# Reviewing a nanobody against a valyl-tRNA synthetase chain

The target is annotated as valyl-tRNA synthetase from Betaproteobacteria, and the chain used may be only one domain of it. The binder is a nanobody of 114 residues. Both chains are numbered sequentially from their first residue, so the binder's numbers are not those of an antibody scheme.

Target: MNRAFLLAVTLAVSAPDVMAQEVSEGVKRACRSTADQTARTIAYAKRAKLDPASQVRKVADSWLEGVQTHMLLSASRADHLSEGELAALGYSYCVERRPTNVR
Starting design: QVQLQESGGGLVQAGGSLRLSCAASGSISDGDIVGWYRQAPGKQREFVAISEGEDTLYAGSVKGRFTISRDNAKNTVYLQMNSLEPEDTAVYYCNVFKGSNRYWGQGTQVTVSA

Folding the sequences together gives this model.
Amino acid sequence: MNRAFLLAVTLAVSAPDVMAQEVSEGVKRACRSTADQTARTIAYAKRAKLDPASQVRKVADSWLEGVQTHMLLSASRADHLSEGELAALGYSYCVERRPTNVR
Amino acid sequence: QVQLQESGGGLVQAGGSLRLSCAASGSISDGDIVGWYRQAPGKQREFVAISEGEDTLYAGSVKGRFTISRDNAKNTVYLQMNSLEPEDTAVYYCNVFKGSNRYWGQGTQVTVSA
């Protein structure tokens, strides 16, 4: 199977249509930034023996602060989560809980 | 759309206990993040305790003394406060994250005298 056939098959999958309907680039950017920055701060706080909840700077937005709060709770439950794993679950939660009227 | 009303605040001597309640006008489910925050005079509002499902998290200053709990059947969130200190004096606010929205109660005053 050559690379040209793989590209054509990929384009035939309906995944782009689902993503385009549900998630805007603005939402993806906000979720990625919030999840990555929060996960980095939590990971740093744990290495530094600091309280992660005191180190996370709250975003002034109810949706995104909810994401940060969820990530803090997840990290307290599961000490073994890597920074990358925490960021990934934060991003997924962020997209799932986005405001219904945000494009 | 969710209205929250706190109760149970008051004046108590240091070492005493209080139990705060927060009645919600709408349903509270395990997927909702519930919490208590407080604001002392001249200070920013700070996190006290939060809960999501069976997960809980406490501010370091209250860990071991305060316990958050909830009764989803009654749409009520509780904060049991033991071994109270004068530094715990503040207005205590109930908070719920539901979906992408955040809801606050009006607050209840807790005053701990030396």

Nothing here was measured: the structures and the rankings alike are computed, the rankings from a model's own scoring of the interface.

## The site

The starting design sat on a mostly helical face of the target. Its centre was greasy, with the target's T69, H70, L72 and L73 meeting I33, I50 and L57 of the binder. Charge framed it: the binder's D55 paired with the target's R77, and R102 with E65. CDR3 also placed F97 against E65, G66 and T69, and S100 against W63 and P99. The binder's E52 hydrogen-bonded to H70, the backbone of G31 to R97, and framework F47 rested on A53.

The starting design was the first reference, and each variant was compared with the reference of its moment.

## G99Y

G99, in CDR3, only grazed the target's R97. The substitution gave this bare position a large aromatic side chain.

The variant ranked far worse, and the reference stood. The model found no binding arrangement it trusted, perhaps because the bulky ring did not fit there.

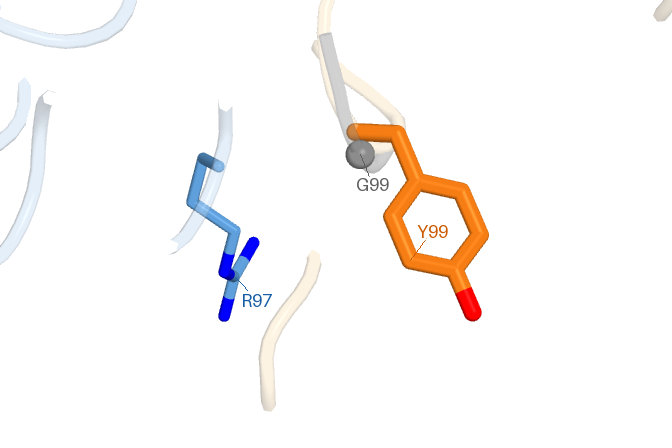
G99Y beside the target's R97, with the old side chain in gray, the new one in orange and the target in blue. Dashes in these pictures mark polar contacts in a single prediction; the discussion ignores those that don't recur across predictions.

## E52V

E52, in CDR2, made a hydrogen bond to the target's H70 and packed against it. Valine is shorter and has no polar group in its side chain.

This variant was predicted to impair binding severely, so E52 stayed. No reliable pose emerged. The likely cost was the hydrogen bond to H70, which valine cannot make.

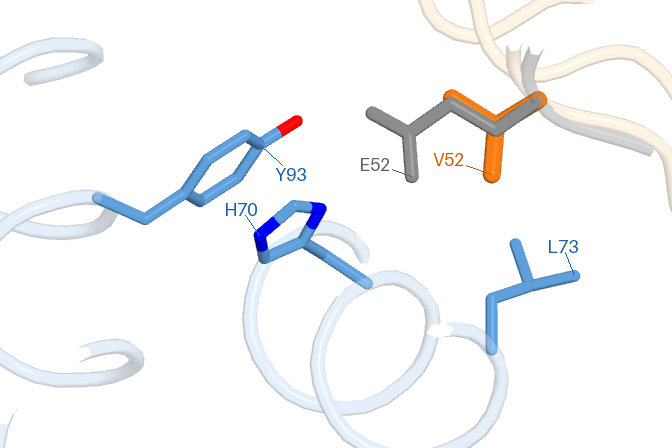
E52V laid onto the earlier pose, near the target's H70, L73 and Y93.

## I33Y, D55S and F97Y

Three contact residues changed together. I33, in CDR1, packed on the target's T69, H70 and L73; D55, in CDR2, held a salt bridge with R77; F97, in CDR3, lay on E65, G66 and T69.

The set ranked far worse and was dropped, with the binding mode left unresolved. Serine carries no charge to pair with R77, which may have contributed, but the three effects cannot be separated.

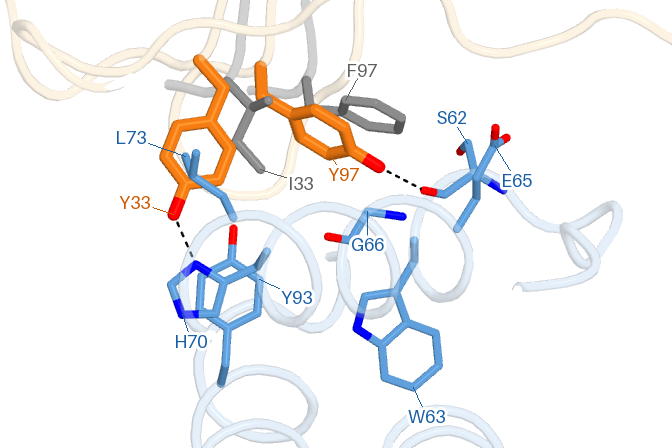
I33Y and F97Y among the target's W63, E65, G66, H70 and L73.

## S100I

S100, in CDR3, shared a backbone-to-backbone hydrogen bond with the target's W63 and packed on W63 and P99. Isoleucine is bulkier and nonpolar.

Again the variant ranked far worse, and serine was kept. The model lost confidence in the whole pose. Isoleucine's extra bulk may have crowded a close contact.

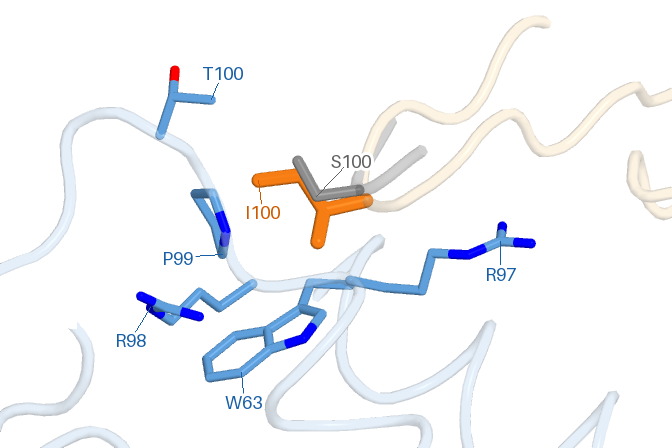
S100I laid onto the earlier pose, near the target's W63, R97, R98 and P99.

## E52L, F97E and R102D

Here the binder's E52, bonded to the target's H70, became leucine. F97, which packed on E65, G66 and T69, became glutamate, and R102, the salt-bridge partner of E65, became aspartate.

Predicted binding was badly impaired, and none of the three was carried forward. No dependable contacts could be read. Two new acids close to the target's acidic E65 would be expected to repel it, though the loss cannot be assigned to any one change.

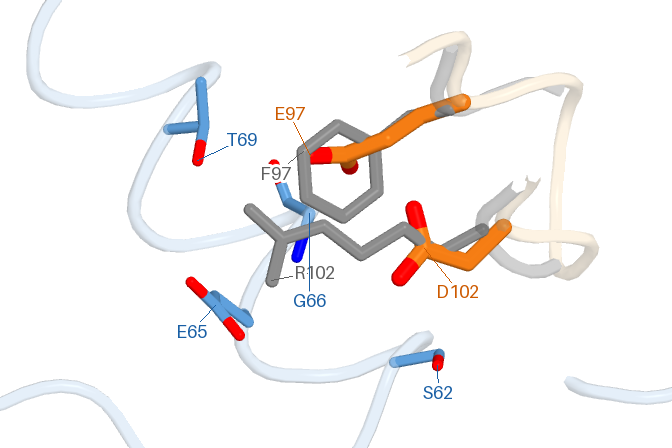
F97E and R102D laid onto the earlier pose, near the target's S62, E65, G66 and T69.

## D55Y, L57R and R102N

D55 and R102 held the two salt bridges, to the target's R77 and E65. Between them in this set was L57, a CDR2 leucine packed on the target's L72, which became arginine.

The variant ranked far worse, leaving the reference unchanged and the model without a convincing complex. Both salt bridges were given up at once, a plausible cause, but L57R may have hurt as well.

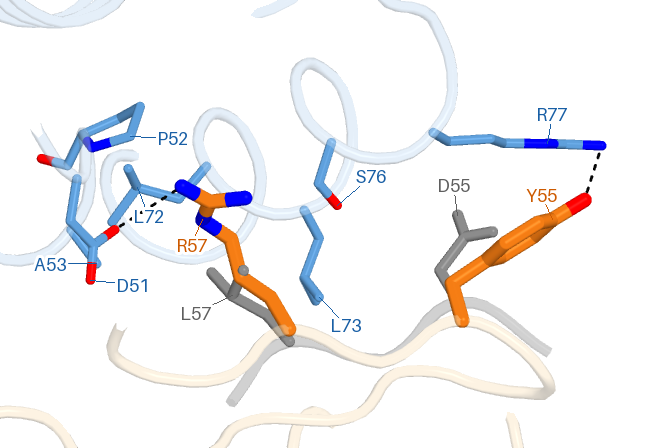
D55Y and L57R near the target's A53, L72, L73 and R77.

## I50T, S100K and R102S

I50, in CDR2, packed on the target's L73. S100 made its backbone bond to W63, and R102 its salt bridge with E65. The substitutions brought in a more polar residue, a long charged one and a small neutral one.

The result was far worse in rank, and all three were discarded. The pose could not be trusted. Serine at 102 cannot pair with E65, one likely loss among several possible ones.

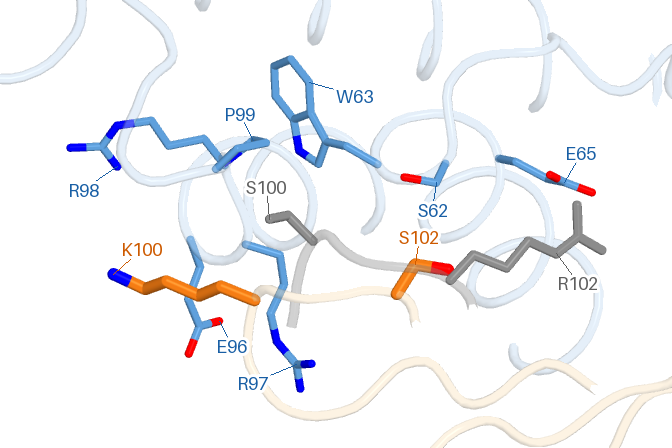
S100K and R102S near the target's W63, E65, R97 and P99.

## L57Y

L57 packed on the target's L72. Tyrosine, tested alone, is larger, aromatic and carries a hydroxyl group.

It too ranked far worse, and leucine remained. With no confident placement to examine, the best inference is that the tyrosine was too large or too polar for this greasy spot.

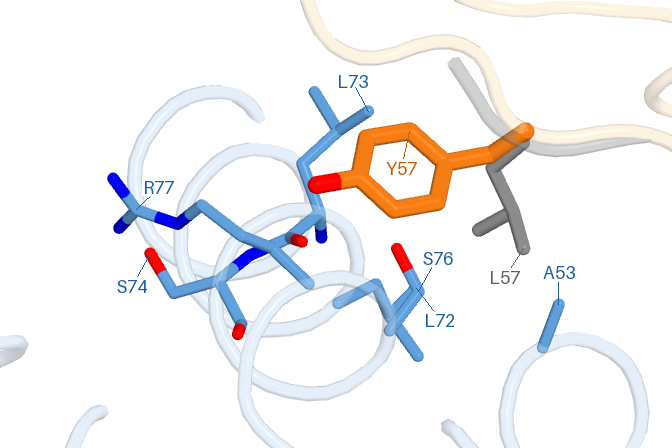
L57Y laid onto the earlier pose, near the target's A53, L72, L73 and R77.

## S100R

Serine 100 still lay against the target's W63 and P99, joined to W63 through the backbone. Arginine is much longer and positively charged.

The variant was predicted to impair binding strongly, so serine stayed. The model again offered no firm pose. Arginine and isoleucine differ in charge but are both much larger than serine, which suggests that size was the problem.

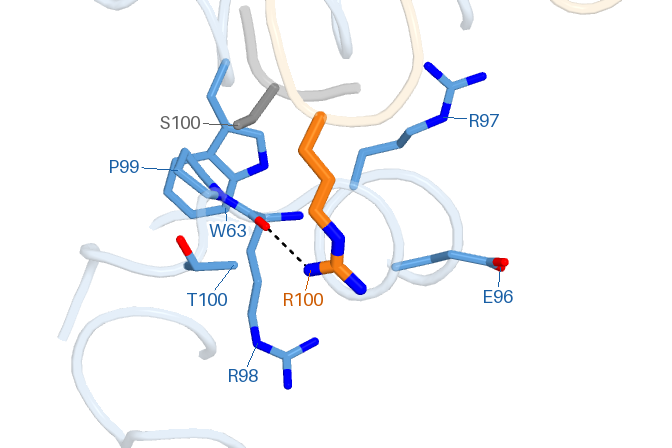
S100R near the target's W63, E96, R97 and P99.

## G31S

G31, in CDR1, used its backbone to hydrogen-bond the target's R97. Serine adds a small polar side chain.

This variant ranked better and became the new reference, now with S31. The backbone bond to R97 was unchanged, so the contacts at this position do not explain the gain.

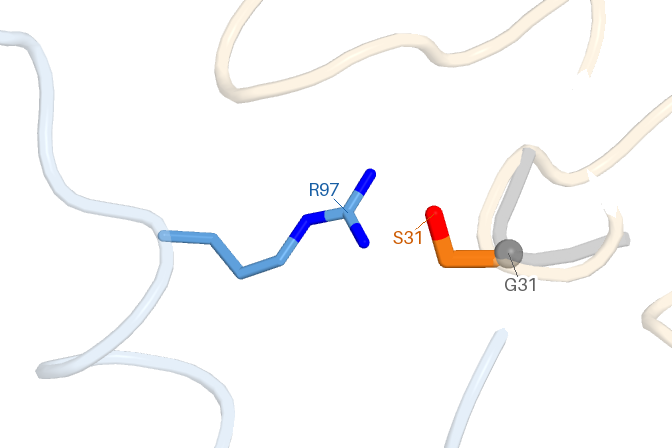
G31S beside the target's R97.

## I33L, F97Y and S100G

Three modest-looking substitutions were made on the S31 reference. I33 packed on the target's T69, H70 and L73, F97 on E65, G66 and T69, and S100 on W63 and P99.

The combination ranked far worse, and the reference held. No trustworthy pose was returned. Nothing in the contacts shows which change did the damage.

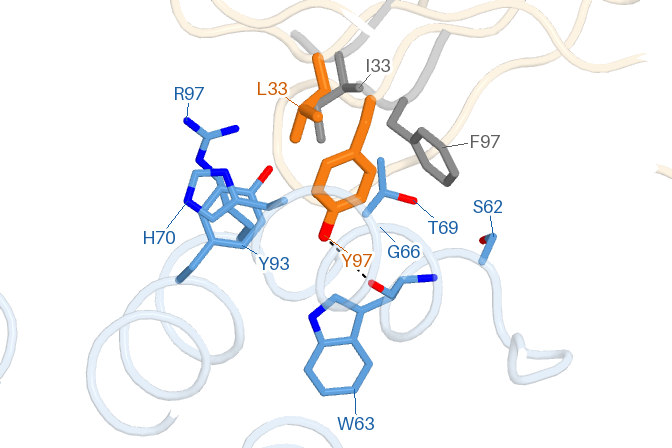
I33L and F97Y among the target's W63, G66, T69, H70 and Y93.

## I33F, E52S and F97I

I33 and F97 were again exchanged, this time for phenylalanine and isoleucine, while E52, the hydrogen-bond partner of the target's H70, became serine.

Binding was predicted to be much impaired, and S31 remained the only change carried forward. The complex was not resolved with confidence. Serine may be too short to replace glutamate's contact with H70, but the other two changes are equally open to blame.

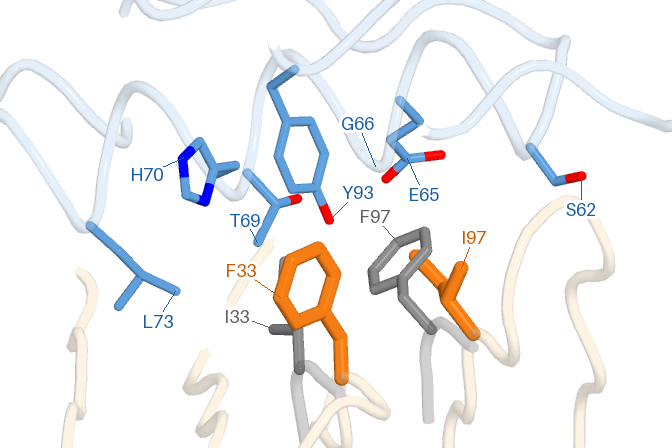
I33F and F97I among the target's E65, G66, T69, H70 and L73.

## D30N, N101D and R102M

D30, in CDR1, had no steady contact with the target, and N101, in CDR3, only brushed S62. R102 held the salt bridge with E65, which methionine cannot make.

The variant ranked better, and all three substitutions joined the reference. M102 now packed on the target's S62 and E65, while positions 30 and 101 behaved as before. I33 and D55 each lost a contact with L73. Nonpolar packing by methionine may have made up for the missing charge pair, but the gain belongs to the set.

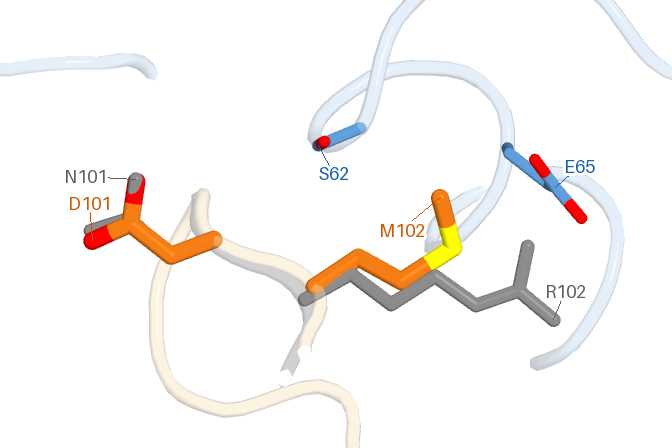
N101D and R102M near the target's S62 and E65.

## I33F

I33 now packed on the target's T69 and H70. Phenylalanine was tried here alone.

It ranked far worse, and isoleucine was retained. The model had no settled pose to offer. Phenylalanine is nonpolar too, so its larger aromatic ring is the likelier difficulty.

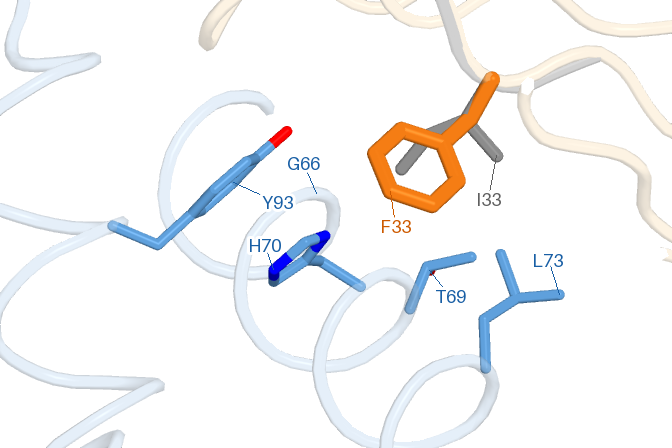
I33F laid onto the earlier pose, near the target's G66, T69, H70 and L73.

## G99R

G99 still did little more than graze the target's R97. Arginine gave it a long, flexible, charged side chain.

This variant was predicted to improve binding, and R99 entered the reference. Its side chain hydrogen-bonded to the backbone of the target's E96 and packed on R97. Elsewhere, I33 regained L73, and F97 exchanged E65 and T69 for W63 and Y93. Arginine's length and polarity probably let it reach that backbone.

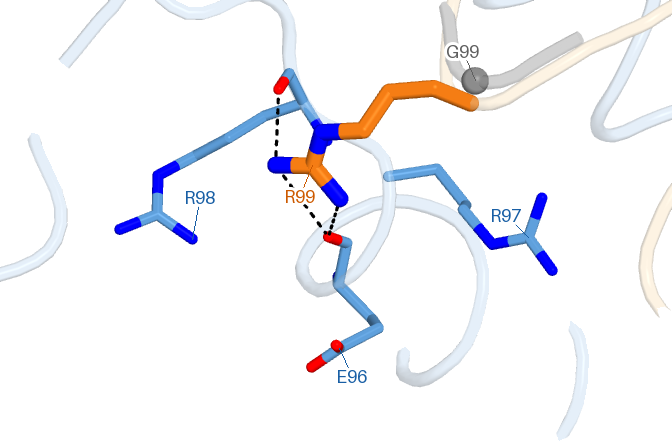
G99R near the target's E96, R97 and R98.

## S31G, I50L and M102F

S31 returned to glycine, at a position whose backbone bonded the target's R97. I50, packed on L73, became leucine, and M102, packed on S62 and E65, became phenylalanine.

The variant ranked better and became the reference. G31 kept its backbone bond, L50 touched T69 as well as L73, and F102 added G66 to its contacts. The backbone of T56 also gained a hydrogen bond to S76. Wider nonpolar contact may have helped, though the three changes were not tested apart.

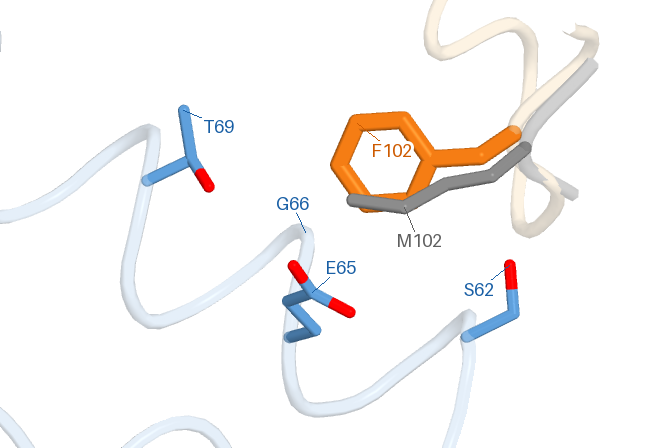
M102F near the target's S62, E65, G66 and T69.

## The best design overall

The last variant was the best of all and ranked far better than the start. It differed by D30N, I50L, G99R, N101D and R102F.

Final design: QVQLQESGGGLVQAGGSLRLSCAASGSISNGDIVGWYRQAPGKQREFVALSEGEDTLYAGSVKGRFTISRDNAKNTVYLQMNSLEPEDTAVYYCNVFKRSDFYWGQGTQVTVSA

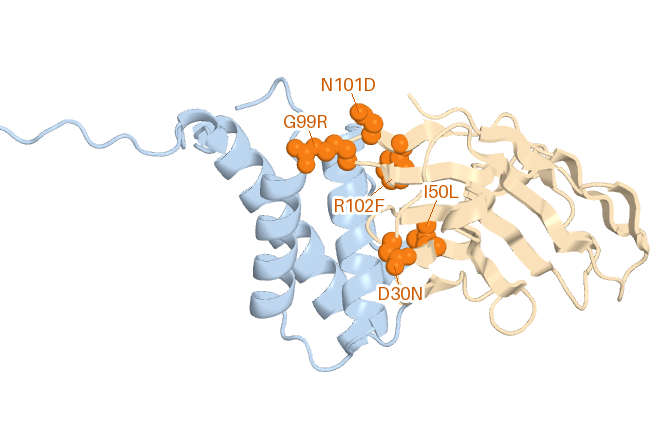
The whole final complex, with the target in pale blue, the binder in pale orange and the changed side chains as orange spheres.

## What this target wants from a binder

The predictions favor a compact greasy core over the target's T69, H70, L72 and L73. Isoleucine suits position 33, where phenylalanine failed alone, and leucine suits 57, where tyrosine did. Leucine at 50 is promising, but was tested only in company.

Around that core, polar contacts need to be specific. Keep glutamate at 52 for H70; valine alone was rejected. Keep aspartate at 55 for R77, with less certainty, since its replacements always came with other changes. The same caution applies to phenylalanine at 97, which ended against W63, G66 and Y93.

In CDR3, keep serine at 100 and avoid bulk there: isoleucine and arginine each failed alone. Position 99 favors arginine, which reaches the backbone of E96 and R98, whereas tyrosine failed in the original background. At 102, large nonpolar residues appeared in both improved sets that changed it, so the salt bridge with E65 seems dispensable. Aspartate, asparagine and serine appeared there only in failed sets.

Position 31 remains open. Serine helped alone, yet glycine returned in the best design, and either residue's backbone could bond R97.